# Antibody variants against mitochondrial glutaredoxin-2

Target, mitochondrial glutaredoxin-2: MGNSVSTVGLSNDTAANQIQEIISDNCVVIFSKTTCPYCNMAKKLFEDMNINYTAVELDINTNGSQFQDILEQMTGGRTVPRVFVNGTFVGGATDTKRLHEEGKLLPLVHQCQVKGKTQTAM

Starting Fv, with heavy (HC) and light (LC) chains each numbered sequentially: VH: QVQLVQSGAEVKKPGSSVKVSCKASGGIFEISLYSWVRQAPGQGLEYLGYIRPLNELTNYNEKFKGRVTITADKSTSTAYMELSSLRSEDTAVYYCARQQQGGFFFFEGFDVWGQGTMVTVSS VL: DVVMTQSPLSLPVTLGQPASISCRSSQSLVLFNGYTSLNWFQQRPGQSPRRLIYKVSNRASGVPDRFSGSGSGTDFTLKISRVEAEDVGVYYCMQSLQGTATFGQGTKLEIK

This is the structural model for those sequences.
Amino acid sequence: MGNSVSTVGLSNDTAANQIQEIISDNCVVIFSKTTCPYCNMAKKLFEDMNINYTAVELDINTNGSQFQDILEQMTGGRTVPRVFVNGTFVGGATDTKRLHEEGKLLPLVHQCQVKGKTQTAM
Amino acid sequence: QVQLVQSGAEVKKPGSSVKVSCKASGGIFEISLYSWVRQAPGQGLEYLGYIRPLNELTNYNEKFKGRVTITADKSTSTAYMELSSLRSEDTAVYYCARQQQGGFFFFEGFDVWGQGTMVTVSS
Amino acid sequence: DVVMTQSPLSLPVTLGQPASISCRSSQSLVLFNGYTSLNWFQQRPGQSPRRLIYKVSNRASGVPDRFSGSGSGTDFTLKISRVEAEDVGVYYCMQSLQGTATFGQGTKLEIK
């Protein structure tokens, strides 16, 4: 793997740092694409629970493809969504829904979230 | 409180395989990382690899690649380590250990350890 | 592969006196955001290891404040300000860069 040192863009180290900051600074983070139905399912899951989340839309972010490469290394999958709660990867849309149905998701969120509706794009 | 309880001691012949279990209680099994570390008698600690049960993501120490297989059963909250083609130098205590932090960039170390499983390889 | 080198390998110490254990890595452990993936573990005789220090200087829950960690880059130190009888055991440093873990050889702390 290599970053092109002759082009405009982030190094992989800098991009990974940005991802880490995003997931550390925000209780619920959804790495997403605006056109993705599964991403909308994950967003709706939190919205229905009245839980704030931060969406990072990789299809309109300048470094989106690079973020996907790094997220693949972090999580084992390049697909969206990639959902993080309190800095921990909890899965894609179906994984997150399953954790919710099993009563496991909300306790994780309560460790870091004040309930309310807020959507943040980055 | 999170606990890791391992299967009992095993005596094996060279060339055979061993499969050690590690049952987790407490926490959410799927989203944690479960690692395996061994310690030969009188020796230091040696990392074997890990699994994230959520998506079965594994990582193996290259020294053991091809001989070690780490798996997980989400329904029983149990991780497994299988080591094949056993040799006498594989005689060791095998530990499982849990990792709080997801992803490979930010390991915060092994916060919970199992009691260890003695595996003796002798003819 | 990252090699972790501890010194000393054997550390006899008088009760109540300070102890210091050095750990050196073959390459920098500094990650992209300033995090340093360097951890310390204690293994008392006949017991499983336990985590003492993570990310260089953060004490794990339940670890007494007489334990402290410091260092940067490739050079790291575990200090015990006043050694107590319960501190007997083997101490390991560990790096976990990019999903692999490597331990130092261990330092055996004994009361002399």

All structures and outcomes here come from computational prediction of the binding interface, rather than from measurement.

## HC I28F / LC F32R

What happens with a larger hydrophobic residue in CDR-H1 and a positive charge in CDR-L1?

Result: Predicted affinity is much lower than for the starting design, which remains the baseline. There, HC I28 rests against target K104 and L108, and LC F32 against target N17 and Q20. The variant cannot be placed reliably, so its contacts are unknown, and neither replacement can be blamed alone.

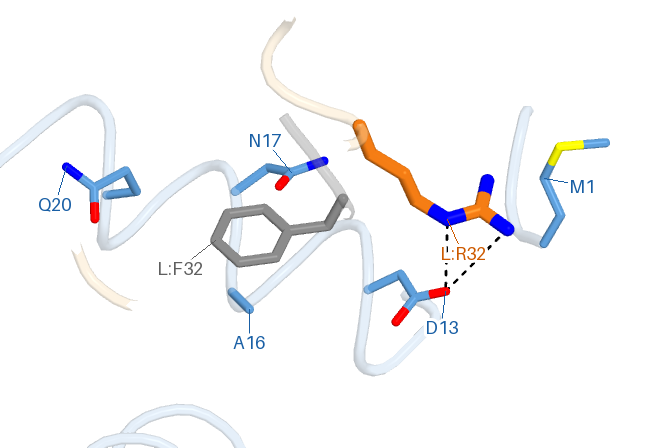
LC F32R near target M1, D13, A16, N17 and Q20, with the old side chain gray, the new one orange and target residues blue. Each close-up shows one of several predicted models, with close polar atoms joined by dashes; the text counts only contacts that most of the models share.

## HC E30Y

How does tyrosine compare with glutamate in CDR-H1?

Result: The variant has far lower predicted affinity. HC E30 forms a salt bridge with target K104, although it also lies near the like-charged E102. With tyrosine, no dependable binding geometry emerges. A bulky, neutral ring may suit this charged patch poorly.

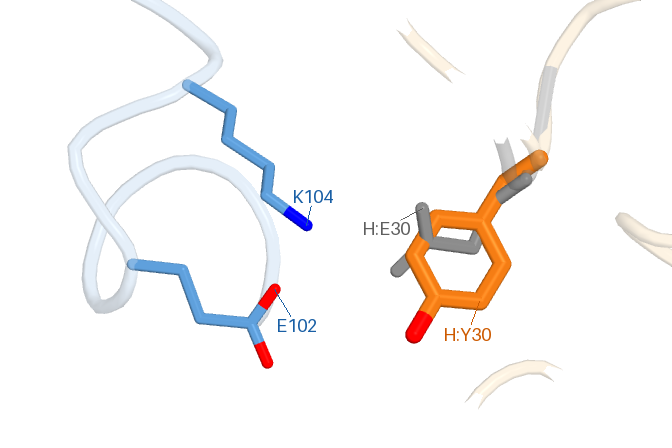
HC E30Y, overlaid on the baseline pose, with target E102 and K104.

## HC F104Y

What does adding a hydroxyl to this CDR-H3 ring do?

Result: Predicted affinity is higher, and the variant becomes the baseline. HC F104 lies against target Q73 and M74, whereas tyrosine keeps only M74. LC F32 also loses contact with target Q20. These contacts do not explain the gain.

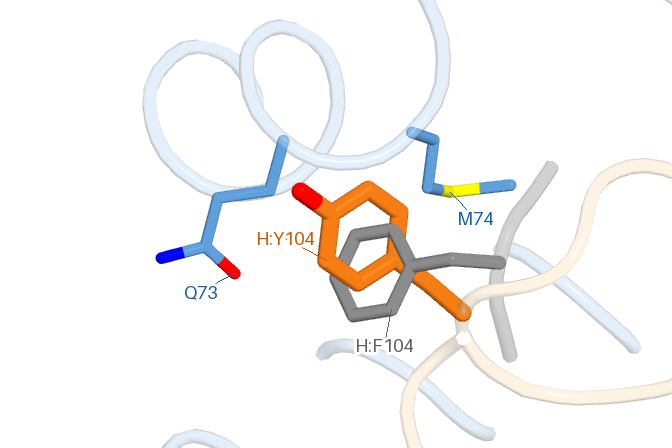
HC F104Y beside target Q73 and M74.

## HC L57S

What follows when a CDR-H2 leucine becomes a small, polar serine?

Result: Predicted affinity is about the same, and the baseline keeps leucine. HC L57 leans on target G76, while serine only grazes T75 and G76. HC L54 gains contact with target G91. Either the leucine contributes little, or the new contact offsets its loss.

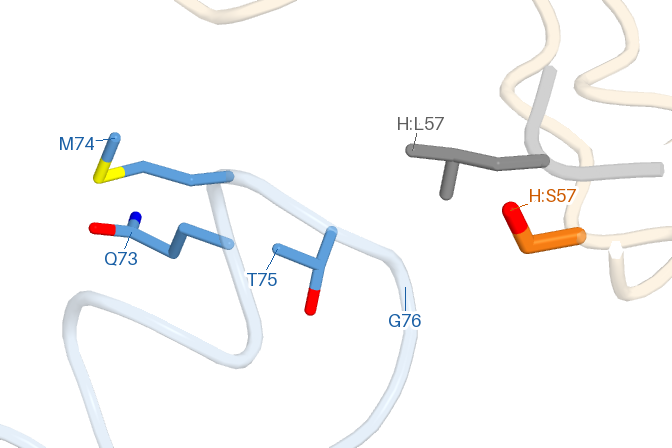
HC L57S beside target Q73, M74, T75 and G76.

## LC N33Y

How does an aromatic ring fare in place of this CDR-L1 asparagine?

Result: The replacement gives much lower predicted affinity. LC N33 only brushes target E21, and the variant has no trustworthy placement. Tyrosine may be too large here, though there are no reliable new contacts to confirm that.

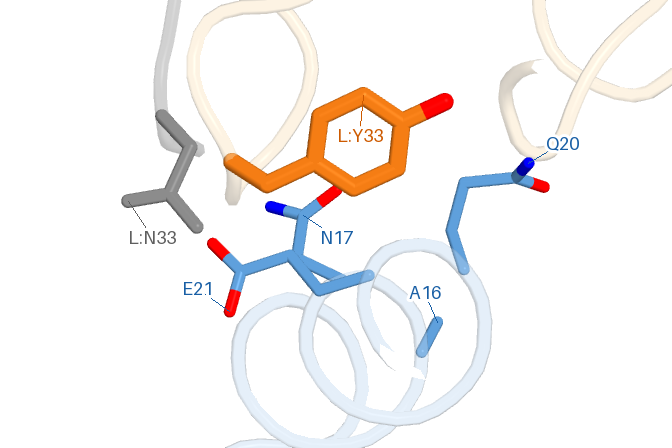
LC N33Y, overlaid on the baseline pose, with target A16, N17, Q20 and E21.

## HC E30A/I31V

What is the effect of shortening neighboring CDR-H1 side chains?

Result: Predicted affinity is lower. The antibody adopts a different pose, in which HC A30 has no lasting contact to replace the salt bridge to target K104. HC I31 sits against target T88, V90 and L108, but valine meets I70, Q73 and M74 instead. The loop thus leaves its original patch, and either replacement could contribute.

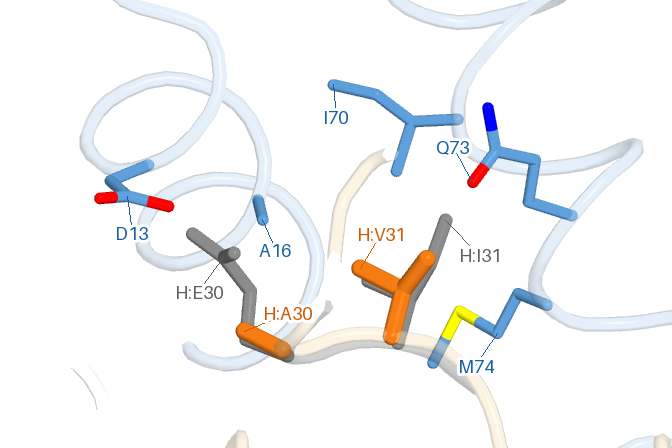
HC E30A/I31V with target D13, A16, I70, Q73 and M74, the baseline overlaid on the new pose.

## LC F32W

Does ring size matter at this CDR-L1 position?

Result: With tryptophan, predicted affinity is far lower. LC F32 contacts target N17 in the baseline, while tryptophan lies against D13 and A16. The larger ring may be unable to occupy the same spot on the target helix.

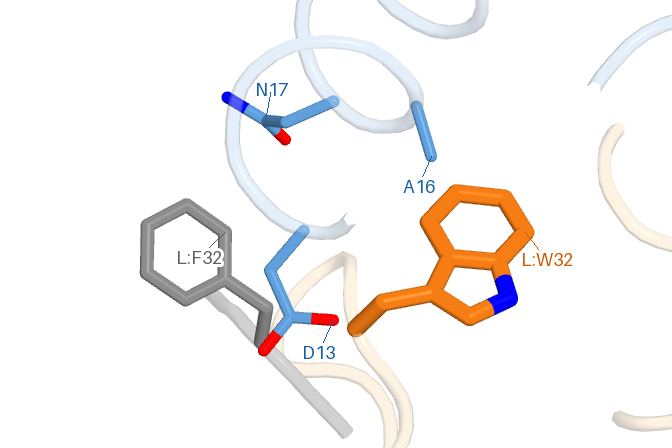
LC F32W with target D13, A16 and N17, the baseline overlaid on the new pose.

## HC N55Q/Y104N

What comes of lengthening a CDR-H2 amide and exchanging a CDR-H3 ring for an amide?

Result: The pair has much lower predicted affinity. HC N55 hydrogen-bonds to the backbone of target T75, whereas glutamine rests against D95. HC Y104 contacts target M74, whereas asparagine only skims Q20. The pose shifts: HC I31, L54 and L57 lose target V90, F89 and G76, respectively. New contacts, including a hydrogen bond from HC R52 to the target F89 backbone, apparently do not compensate.

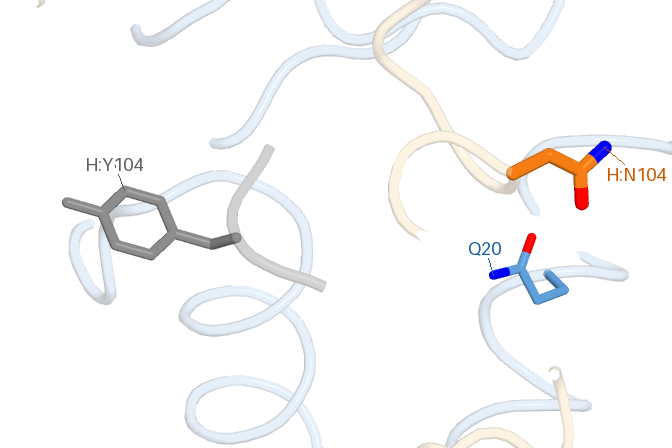
HC Y104N with target Q20, the baseline overlaid on the new pose.

## HC G102K

What happens when a CDR-H3 glycine becomes a long, positively charged lysine?

Result: Predicted affinity is higher, so the replacement joins HC F104Y in the baseline. Glycine has no persistent contact. Lysine lies along target G87 and hydrogen-bonds to T88 and the N86 backbone, while its own backbone bonds to target Q20.

Nearby, the backbones of HC G103 and Y104 gain hydrogen bonds to the target G87 backbone and Q20, respectively, and HC F105 reaches target N17. Better anchoring of CDR-H3 plausibly outweighs the loss of the HC E30 salt bridge and of the contact between HC L57 and target G76.

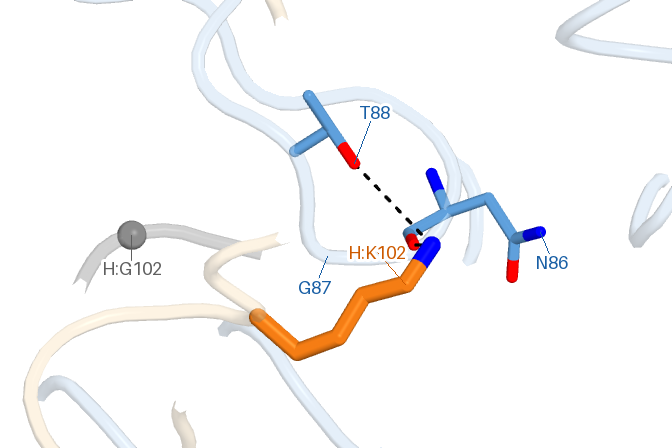
HC G102K with target N86, G87 and T88, the previous baseline overlaid on the new pose.

## HC K102H

How does histidine compare at the same position?

Result: Here predicted affinity is lower. Histidine keeps the bond from its backbone to target Q20 but loses lysine's contacts with N86, G87 and T88. This suggests that lysine's reach and amino group matter, beyond simply having a side chain here.

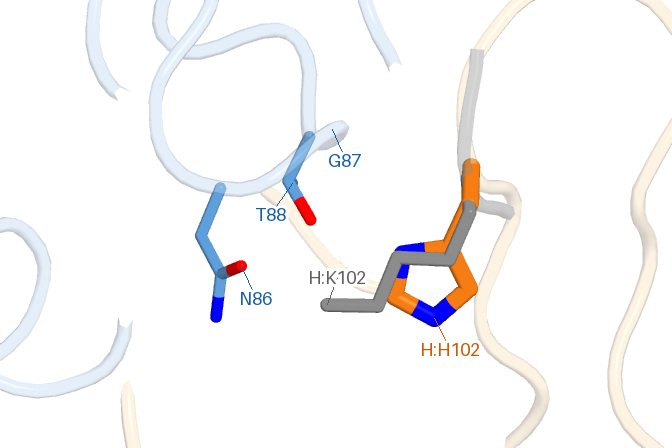
HC K102H beside target N86, G87 and T88.

## HC I31V/F105Y

What do a smaller CDR-H1 side chain and another CDR-H3 hydroxyl do together?

Result: They give higher predicted affinity, and both enter the baseline. HC V31 retains target T88 and V90 but gives up L108. HC Y105 preserves phenylalanine's contacts with target A16, N17 and Q20 and adds a hydrogen bond to N17. Meanwhile, HC E30 regains its salt bridge to target K104 and meets L99, and HC R52 settles against target F89. The added hydrogen bond may help, but neither replacement is tested alone.

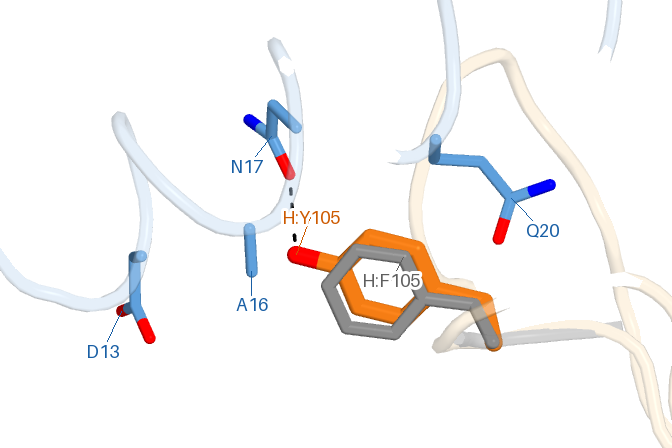
HC F105Y beside target D13, A16, N17 and Q20.

## HC R52K

What changes when lysine supplies this CDR-H2 positive charge?

Result: Predicted affinity is lower. HC R52 hydrogen-bonds to the target M74 backbone and lies against F89. Lysine instead bonds only to the F89 backbone. Arginine's broad, flat guanidinium group may span these sites in a way that lysine cannot.

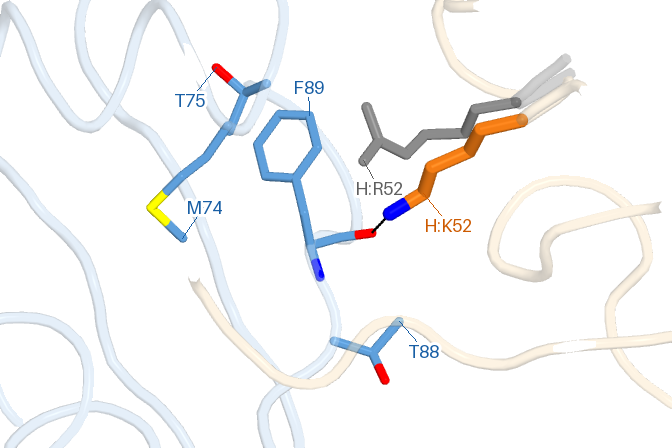
HC R52K beside target M74, T75, T88 and F89.

## HC N55E/Y104W

How does an acid in CDR-H2 combine with a larger ring in CDR-H3?

Result: This variant's predicted affinity is far lower. HC E55 loses asparagine's hydrogen bond to the target T75 backbone and only grazes T75 and F89. HC W104 keeps tyrosine's contacts with target A16, Q20, I70 and M74, but touches Q73 without the hydrogen bond tyrosine makes in this baseline. HC E30 and R52 also lose target L99 and F89, respectively. Glutamate, like glutamine, may be too long for HC position 55, though neither is tested alone.

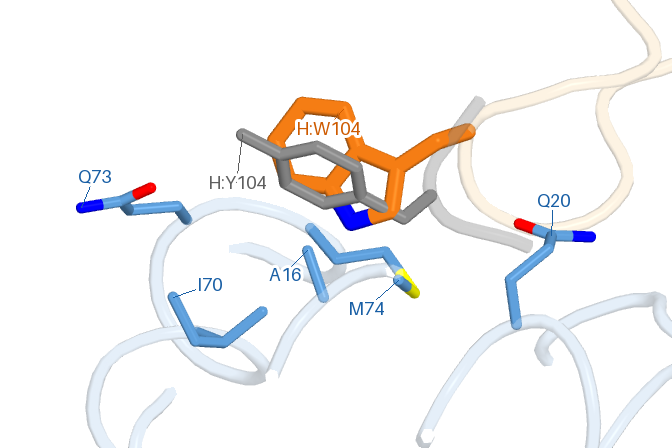
HC Y104W beside target A16, Q20, I70, Q73 and M74.

## HC E30Q/F106S

What follows from removing a CDR-H1 charge and a CDR-H3 ring?

Result: Predicted affinity is much lower. The pose changes, with HC Q30 hydrogen-bonding to target D13 and touching A16, away from glutamate's partners L99 and K104. HC F106 rests on target Q20, while serine finds no steady partner. Either original residue may help orient the antibody.

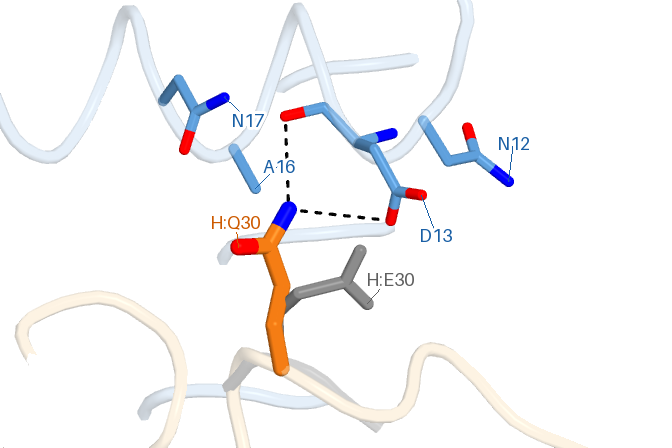
HC E30Q with target N12, D13, A16 and N17, the baseline overlaid on the new pose.

## HC Q101E/Y105F

What if CDR-H3 gains an acid and gives up a hydroxyl?

Result: The combination has lower predicted affinity. HC Q101 lightly touches target M74, G87 and T88, while glutamate bonds to T88 through its own backbone. HC F105 loses tyrosine's contacts with target A16, N17 and Q20 and merely brushes Q73. HC K102 loses target G87, and LC F32 trades target Q20 for D13 and A16. Phenylalanine reaches the A16–Q20 patch in an earlier baseline, so the missing hydroxyl may not be the whole explanation.

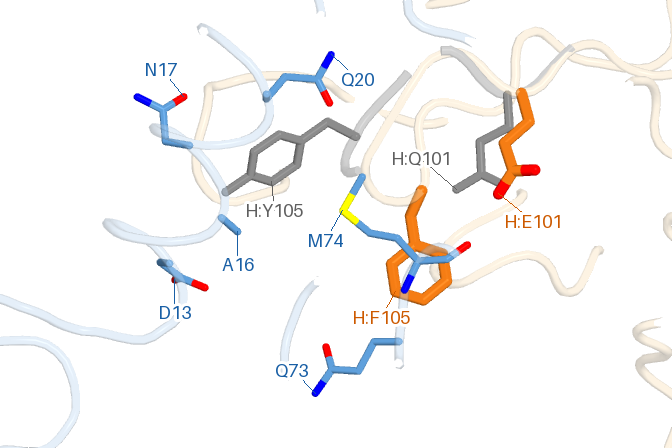
HC Q101E/Y105F with target D13, A16, N17, Q20, Q73 and M74.

## HC I28D

How does a short acid fare in place of this CDR-H1 isoleucine?

Result: Aspartate leaves predicted affinity far lower. HC I28 nestles against target K104 and L108, whereas the variant's placement is uncertain. Despite the nearby positive charge, this spot probably favors nonpolar contact with leucine and the lysine's hydrocarbon stem.

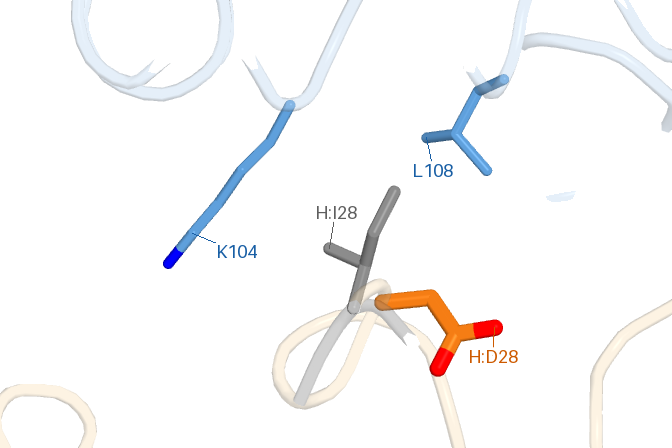
HC I28D, overlaid on the baseline pose, with target K104 and L108.

## HC I31V/G102K/F104Y/F105Y

The best design in the series carries these replacements and an unchanged LC. Its predicted affinity is much higher than the starting design's, and its interface is modelled with confidence.

Final sequence: VH: QVQLVQSGAEVKKPGSSVKVSCKASGGIFEVSLYSWVRQAPGQGLEYLGYIRPLNELTNYNEKFKGRVTITADKSTSTAYMELSSLRSEDTAVYYCARQQQKGYYFFEGFDVWGQGTMVTVSS VL: DVVMTQSPLSLPVTLGQPASISCRSSQSLVLFNGYTSLNWFQQRPGQSPRRLIYKVSNRASGVPDRFSGSGSGTDFTLKISRVEAEDVGVYYCMQSLQGTATFGQGTKLEIK

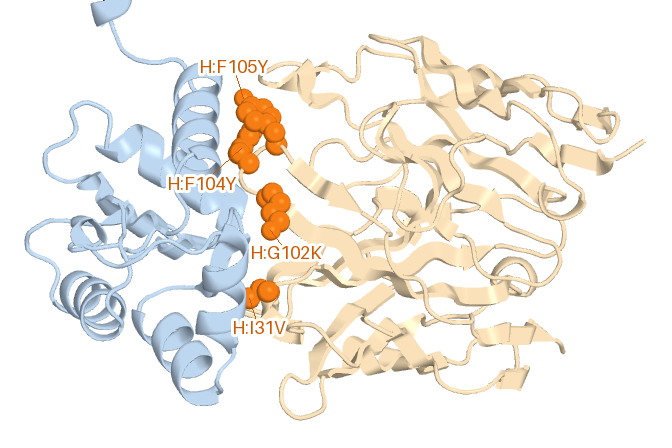
The whole final complex, with the target pale blue, the binder pale orange and side chains that differ from the start as orange spheres.

## What the predictions favor

In CDR-H3, the predictions favor lysine at HC 102, reaching target N86, G87 and T88, followed by an aromatic stretch. Tyrosine at HC 104 meets target A16, I70, Q73 and M74, while HC Y105 and F106 gather around target Q20. Support for HC Y105 comes jointly with valine at HC 31, against target T88 and V90.

Elsewhere, they favor keeping aliphatic HC I28 against target K104 and L108, acidic HC E30 beside target K104, and HC R52 between target M74 and F89. Hydrophobic HC L54 also sits in the interface, though it is never varied. The short amide of HC N55 appears to suit the target T75 backbone, while HC 57 tolerates serine.

The predictions argue against larger rings at LC F32, tyrosine at LC 33 or HC 30, aspartate at HC 28, lysine at HC 52 and histidine at HC 102. Removing the rings at HC 104 or 106 also looks unfavorable, though that evidence comes only from paired replacements.